A binder for this SWIM-type domain-containing protein has to satisfy two kinds of chemistry at once. The target's helices display phenylalanines and other oily side chains that favor burial, but beside them sit charged groups that are costly to strip of water unless they find a partner.

The target sequence: MDVRVLTACRWQGMSAEVQGLRLQPEAKLRYLKKIEKIGNVDPYDNKETWSRENPEDLPPLTFPDIFSYLVCGVSAYTANQFRNYKSMEAHVQFTNGWVQDLEVLKPPQCDFVVIRTKVMHSQRLNEPPLKPWVIVSIAGRVECAHCTCMAGVAETCTHVAALLFKVEATVRIRGTKTVTDEPAYWVLPGT

The starting design, a 64-residue minibinder: NKIENMTPHQREVYELFMEEIDFLDRQERSARENGRSGDGYTLSQVLNVKARMKEALREYLDSL

A model of the two together, with the target as the first chain:
């Protein structure tokens, strides 16, 4: 079968969330290359086996993984933009509920997982939510992302950042449940 | 050497690394005194994140 025919068939089956890319050849090709990492599963397909509200399904993503993706990657973030995201994340993400529950897809025999959510508009609650997703390795490295917002093709919009910070916080809280309440000397070799 | 010859952008990234490591030093102190940092890290978690952040800094400097 012709590779061009196979590519056209895959695109026709893509969700409404990405049909706006059909007239942007480079963005379309980039999107298709991103989902190859997960066996060409559509991250917006609600019929996939998404787990919800299960922190144990999340890869062990930590703050350095977010920093590497947003600051050291192809991102154009300035230091002040990153500081603003970090400050807002510490105060807003968990008190306001703007980042909805995380959904995780773990494709079989795949070294990557997909994490998606909905991000509500802070000042325009009547508008549809933004829908970021990320592909993260099972070791916690951020590979790529997408969002339905105007900046989502750049893969580092504020909604992707909010998603990543919620993942980090969820993993961090998960880790505290495995630490004993014993005095700190259990965790301080040589002190 | 590499630190002295940084472009303005590279210096901005380096300074951000140093800010985050300084922040993690404060989180470590809080976790030692209180059992947990202000962001909810245990001491073991803070030490791990700090080590990984220093490793990321070393890799960044090696890439310059």
């Amino acid at each position: 079968m012709d590779v061009r025919v196979l590519t056209a068939c895959r695109w026709q089956g893509m969700s409404a969330e990405v049909q706006g890319l059909r007239l942007q050849p480079e963005a379309k090709l980039r999107y298709l290359k991103k989902i190859e990492k997960i066996g060409n599963v559509d991250p917006y397909d609600n019929k996939e086996t998404w787990s919800r509200e299960n922190p144990e399904d999340l890869p062990p993503l930590t703050f350095p993984d977010i920093f590497s993706y947003l600051v050291c990657g192809v991102s154009a973030y300035t230091a002040n933009q990153f500081r603003n995201y970090k400050s807002m994340e510490a105060h807003v993400q968990f008190t306001n509920g703007w980042v909805q529950d995380l959904e995780v897809l773990k494709p079989p025999q795949c070294d990557f997982v997909v994490i998606r959510t909905k991000v509500m508009h802070s000042q325009r609650l009547n508008e549809p939510p933004l829908k970021p997703w990320v592909i993260v390795s099972i070791a916690g490295r951020v590979e790529c992302a997408h969002c339905t917002c105007m900046a989502g093709v750049a893969e580092t919009c504020t909604h992707v950042a909010a998603l990543l910070f919620k993942v980090e916080a969820t993993v961090r809280i998960r880790g505290t449940k495995t630490v004993t309440d014993e005095p700190a000397y259990w965790v301080l070799p040589g002190t | 050497n590499k630190i002295e010859n940084m472009t303005p952008h590279q210096r901005e990234v380096y300074e951000l690394f140093m800010e985050e490591i300084d922040f993690l030093d404060r989180q470590e102190r809080s976790a030692r005194e209180n059992g947990r940092s202000g962001d909810g890290y245990t001491l073991s978690q803070v030490l791990n994140v700090k080590a990984r952040m220093k490793e990321a800094l070393r890799e960044y400097l090696d890439s310059l």

All structures and outcomes here are computed predictions, and none has been measured at the bench. The binder meets the target with two helices and the loop between them. Each new design is compared with the best so far, called the working design.

E20D, in the binder's first helix, ranks far worse. The glutamate lies against target F63 and F67 and forms a salt bridge with target K86, whereas the aspartate version has no reliable placement. The charge is unchanged, so the missing methylene probably costs both reach and packing.

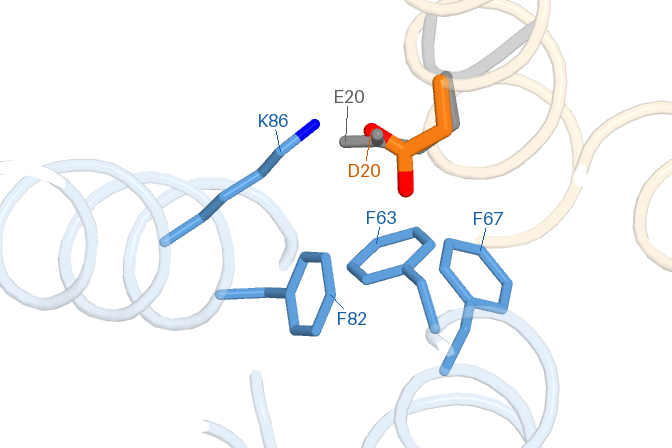
E20D laid onto the earlier pose, with the old side chain gray, the new one orange, and target F63, F67, F82 and K86 blue. Dashes in these pictures mark polar contacts in a single prediction; only those that persist from model to model count as bonds in the text.

V49N, in the second helix, is predicted to boost binding and joins the working design. Valine touches target T62 and P64, while asparagine keeps only P64. No new hydrogen bond appears, so the contacts leave the gain unexplained.

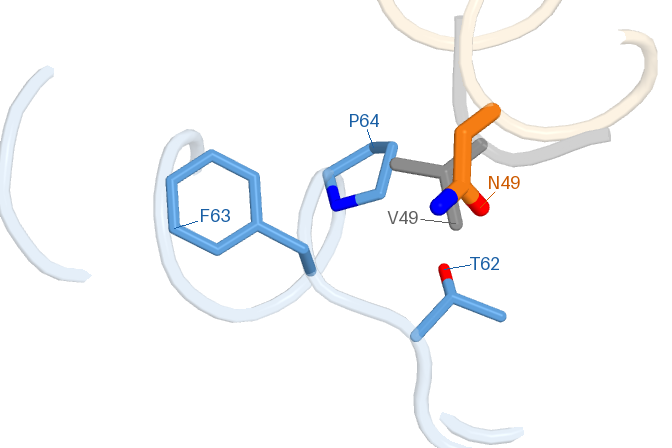
V49N beside target T62, F63 and P64.

E33A/V46A, one mutation in each helix, ranks about the same and is not kept. Neither position steadily touches the target before or after. Elsewhere, binder R36 gains a hydrogen bond to target T176 and binder Y41 loses one to target E168, changes that may offset each other.

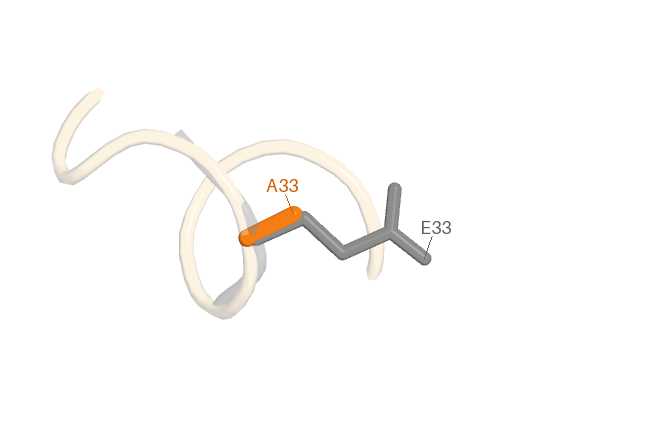
E33A, with the old binder laid onto the new pose and no target residue close enough to draw.

With L16P, predicted affinity decreases sharply. The leucine sits in the first helix against target F67, V71 and F82, and the proline version yields no dependable complex. Proline likely both distorts the helix and withdraws hydrophobic surface.

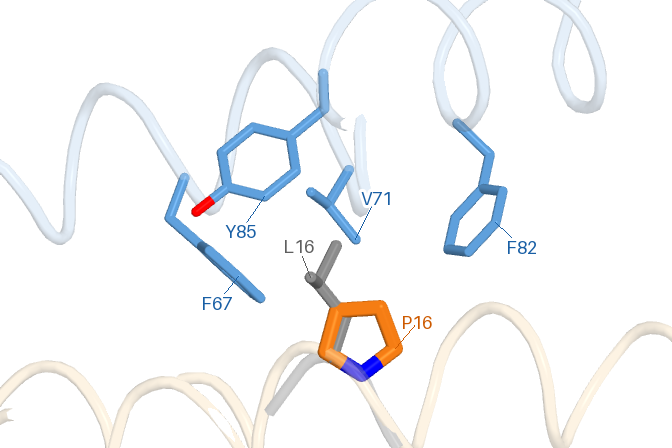
L16P laid onto the earlier pose, near target F67, V71, F82 and Y85.

G38F/Q45Y is predicted to bind far worse. Loop position 38 makes no lasting contact either way. In the second helix, Q45 hydrogen-bonds to the backbone of target R172, while tyrosine leans on that arginine and bonds to target E168. Binder Y41 loses its own bond to E168, and binder R36 and D39 lose their holds on the target too. New contacts from binder E59 to target R141 and binder Y60 to target C72 do not compensate. A disturbed loop is a plausible cause, though neither mutation can be singled out.

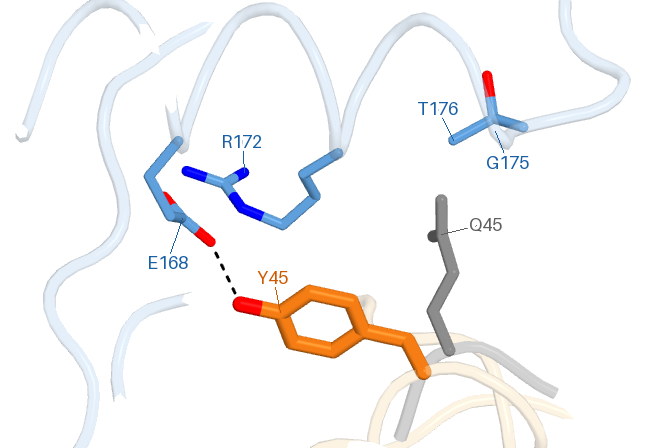
Q45Y with target E168, R172, G175 and T176.

F17W, in the first helix, is predicted to be very harmful. Phenylalanine fits against target F67 and C72, but with tryptophan the binder's position becomes uncertain. The larger ring may not fit the available space.

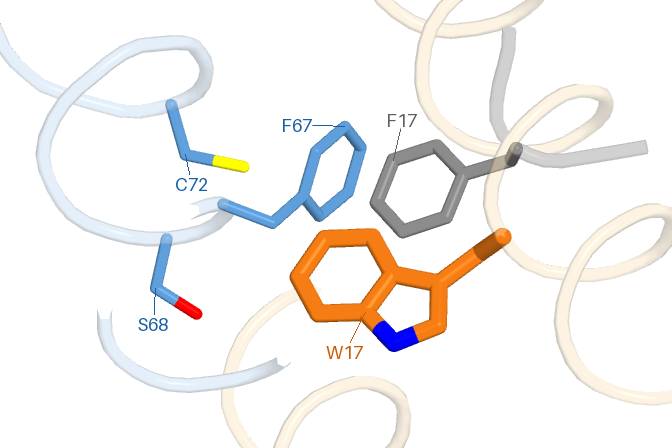
F17W near target F67, S68 and C72.

Y41F, in the loop, ranks far worse. Tyrosine rests on target R172 and hydrogen-bonds to target E168, and without its hydroxyl no convincing complex forms. That suggests the polar tip matters, although E33A/V46A loses the same bond at no evident cost, so the bond alone may not be the explanation.

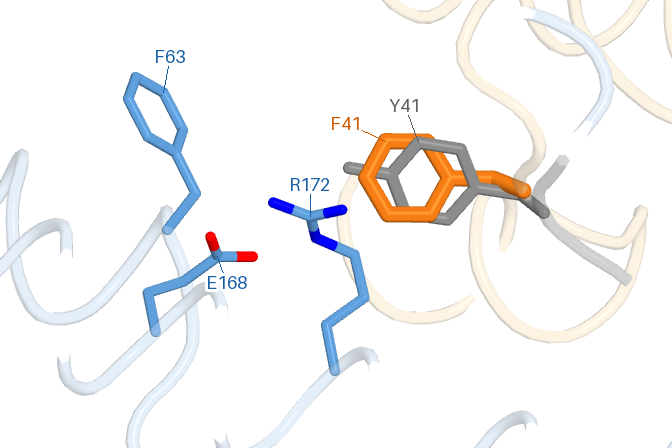
Y41F with target F63, E168 and R172.

R52N, in the second helix, is predicted to be harmless but is not carried forward. Asparagine keeps the contact with target P64 while giving up a hydrogen bond to target T62 and a salt bridge with target D65. Those polar links may barely repay the cost of displacing water.

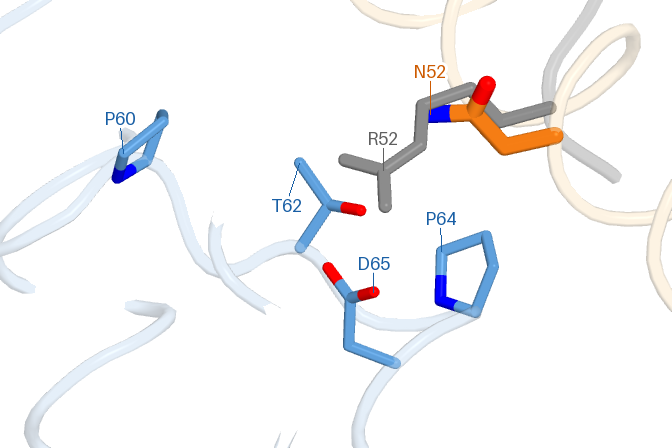
R52N beside target P60, T62, P64 and D65.

With L24F/D39N, predicted affinity increases, and both mutations enter the working design. In the first helix, L24 has no steady target contact, whereas phenylalanine reaches target F63. Loop position 39 keeps its backbone hydrogen bond to target R172 while shedding a negative charge. The added aromatic packing is an appealing explanation, but either mutation could contribute.

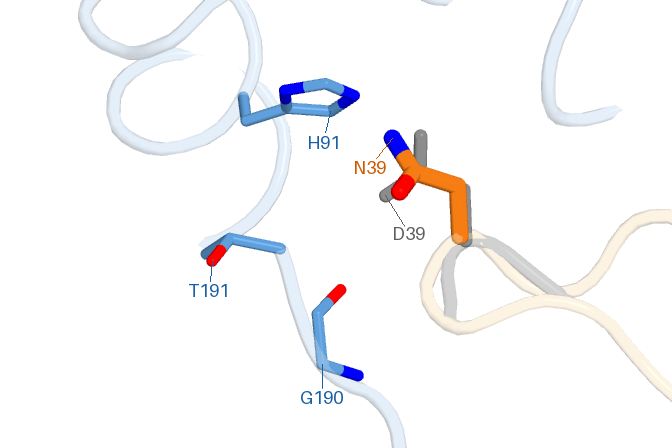
D39N, with the old binder laid onto the new pose, near target H91, G190 and T191.

Y60R, late in the second helix, ranks better and is kept. The tyrosine has no steady partner on the target and the arginine only grazes target C72, so direct contacts do not account for the improvement.

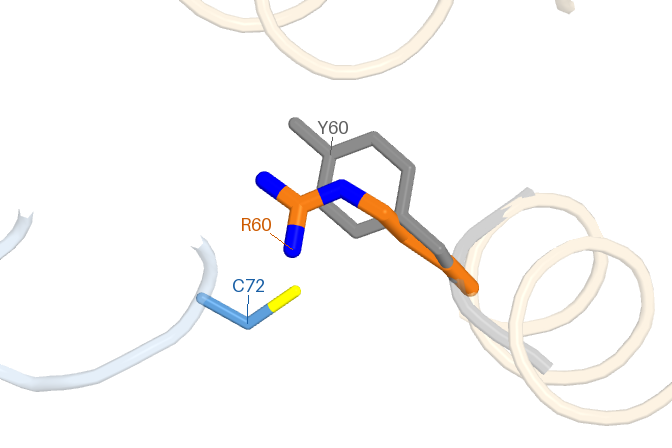
Y60R near target C72.

S30E/G40I is predicted to diminish binding. Position 30, in the first helix, stays out of contact. In the loop, G40 only brushes target R172 and T176, while isoleucine nestles against target R172, W186 and V187 and makes a backbone hydrogen bond to that arginine. Binder Q45 also settles against it, but binder N39 and Y41 lose their bonds to target R172 and E168, respectively. The extra packing may come at the expense of loop geometry, though the new charge at position 30 could also matter.

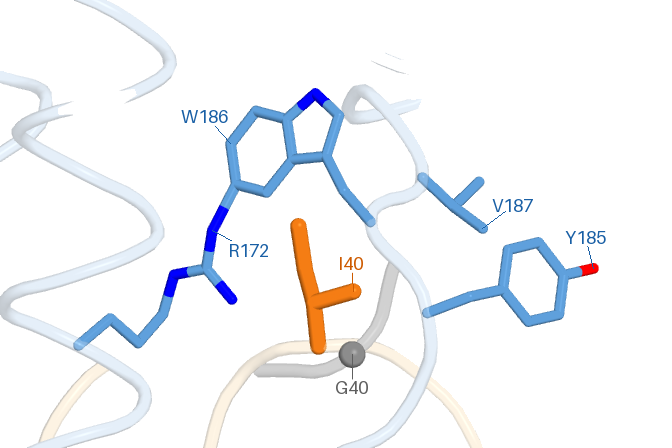
G40I with target R172, Y185, W186 and V187.

E19W, in the first helix, is predicted to bind much worse. Glutamate forms a salt bridge with target R83, and the tryptophan version cannot be placed with confidence. Lost charge pairing, added bulk or both could be responsible.

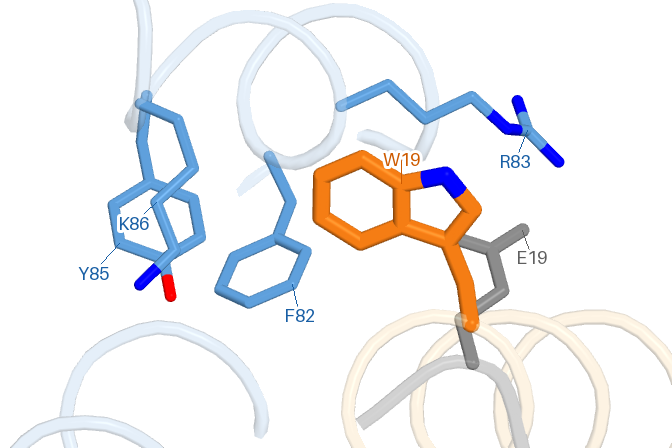
E19W near target F82, R83, Y85 and K86.

L16A ranks far worse. In the working design, this leucine is surrounded by target F67, V71, A79, F82 and R83. Alanine merely skims target F67 and C72, and the binder shifts. Since alanine suits a helix, this result and L16P together point to a need for leucine's hydrophobic bulk.

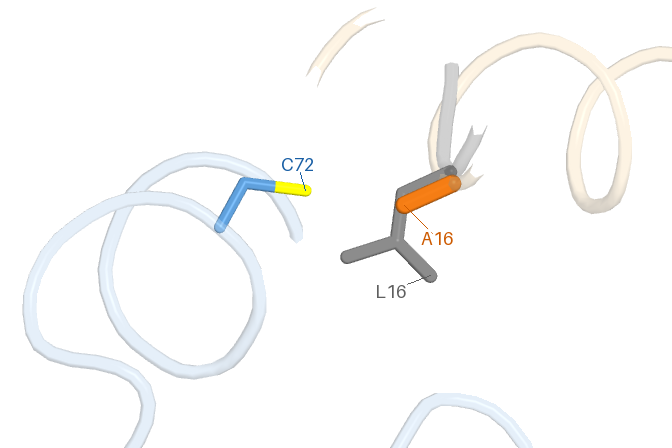
L16A, with the old binder laid onto the new pose, near target C72.

Y41K is predicted to diminish binding greatly. Tyrosine's contacts with target E168 and R172 give way to an uncertain complex. Lysine could in principle pair with the glutamate, but it lacks a ring and may be repelled by the arginine.

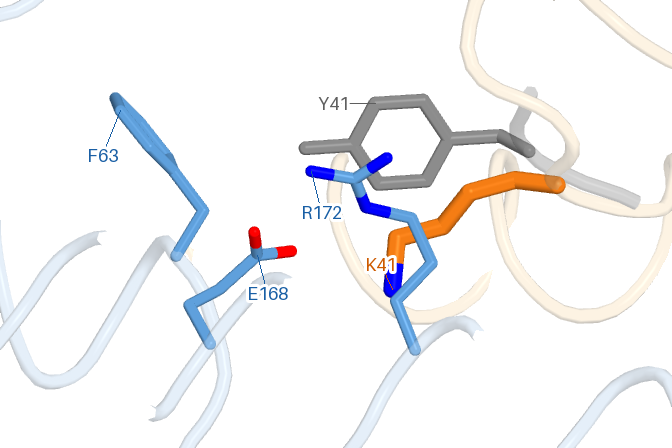
Y41K laid onto the earlier pose, with target F63, E168 and R172.

N39L leaves predicted affinity about the same, so asparagine stays. Both residues hydrogen-bond to target R172 through their backbone, which probably explains why such different side chains are tolerated in this part of the loop.

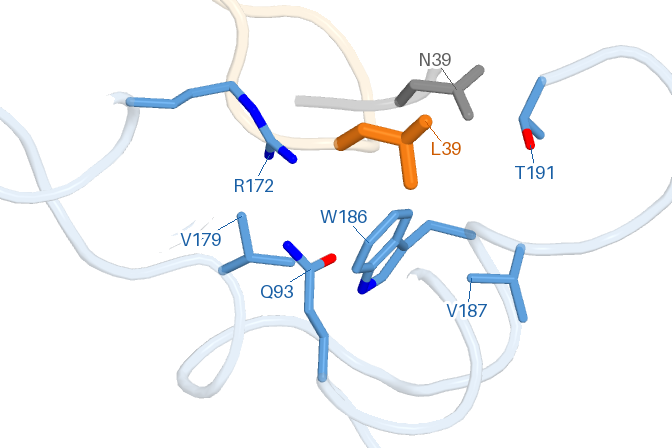
N39L near target Q93, R172, V179, W186, V187 and T191.

E20T/F23Q, both in the first helix, ranks far worse. Beforehand, E20 engages target F63, F67 and K86, while F23 makes only glancing contact with that lysine. Afterward, no trustworthy arrangement emerges. Losing the glutamate would fit the E20D result, but the two mutations are not separated here.

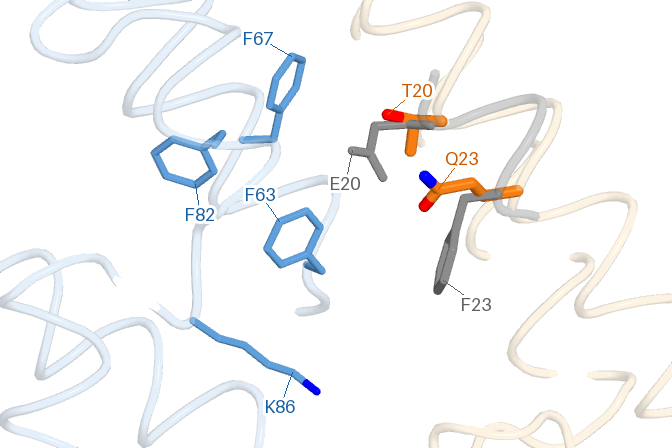
E20T/F23Q with target F63, F67, F82 and K86.

F23I/Y41W is predicted to be strongly harmful. It replaces a light contact with target K86 and the tyrosine that engages target E168 and R172, leaving the binder without a credible placement. The other substitutions at position 41 cast suspicion on the tryptophan, although F23I may share the blame.

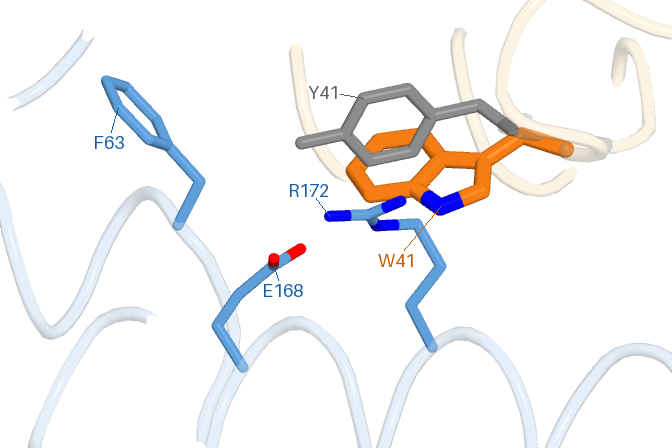
Y41W laid onto the earlier pose, with target F63, E168 and R172.

The best design overall carries L24F/D39N/V49N/Y60R. It ranks far better than the start, and its interface is predicted with confidence.

Its sequence: NKIENMTPHQREVYELFMEEIDFFDRQERSARENGRSGNGYTLSQVLNNKARMKEALRERLDSL

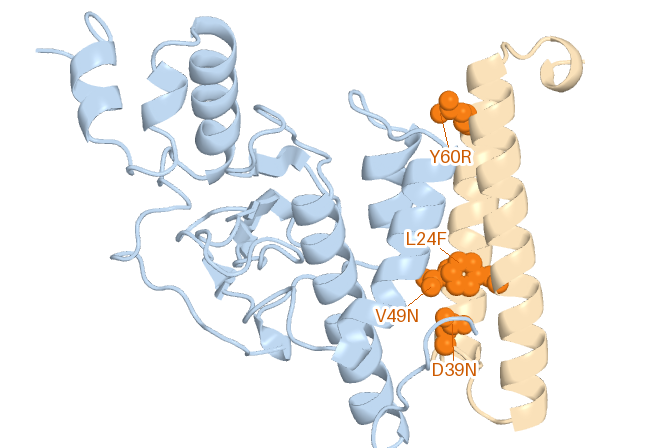
The final complex, with the target pale blue, the binder pale orange and side chains that differ from the start as orange spheres.

Against this target, the predictions favor a first helix with closely fitted hydrophobic side chains. Binder V13, L16, F17 and F24, joined by M53 from the second helix, cover the patch around target F63, F67 and V71. Alongside them, they favor glutamates at binder positions 19 and 20 to pair with target R83 and K86, with the full length of glutamate apparently needed at 20. In the loop, they favor tyrosine at 41, offering a ring to target R172 and a hydroxyl to target E168, while position 39 bonds through its backbone and accepts asparagine or leucine.

The second helix appears more forgiving: asparagine at 49 and arginine at 60 are favored for unclear reasons, and the salt bridge from binder R52 seems dispensable. The predictions argue against shrinking binder L16 or replacing it with proline, enlarging F17, replacing E19, E20 or Y41, and adding bulk around the loop at the cost of its existing hydrogen bonds.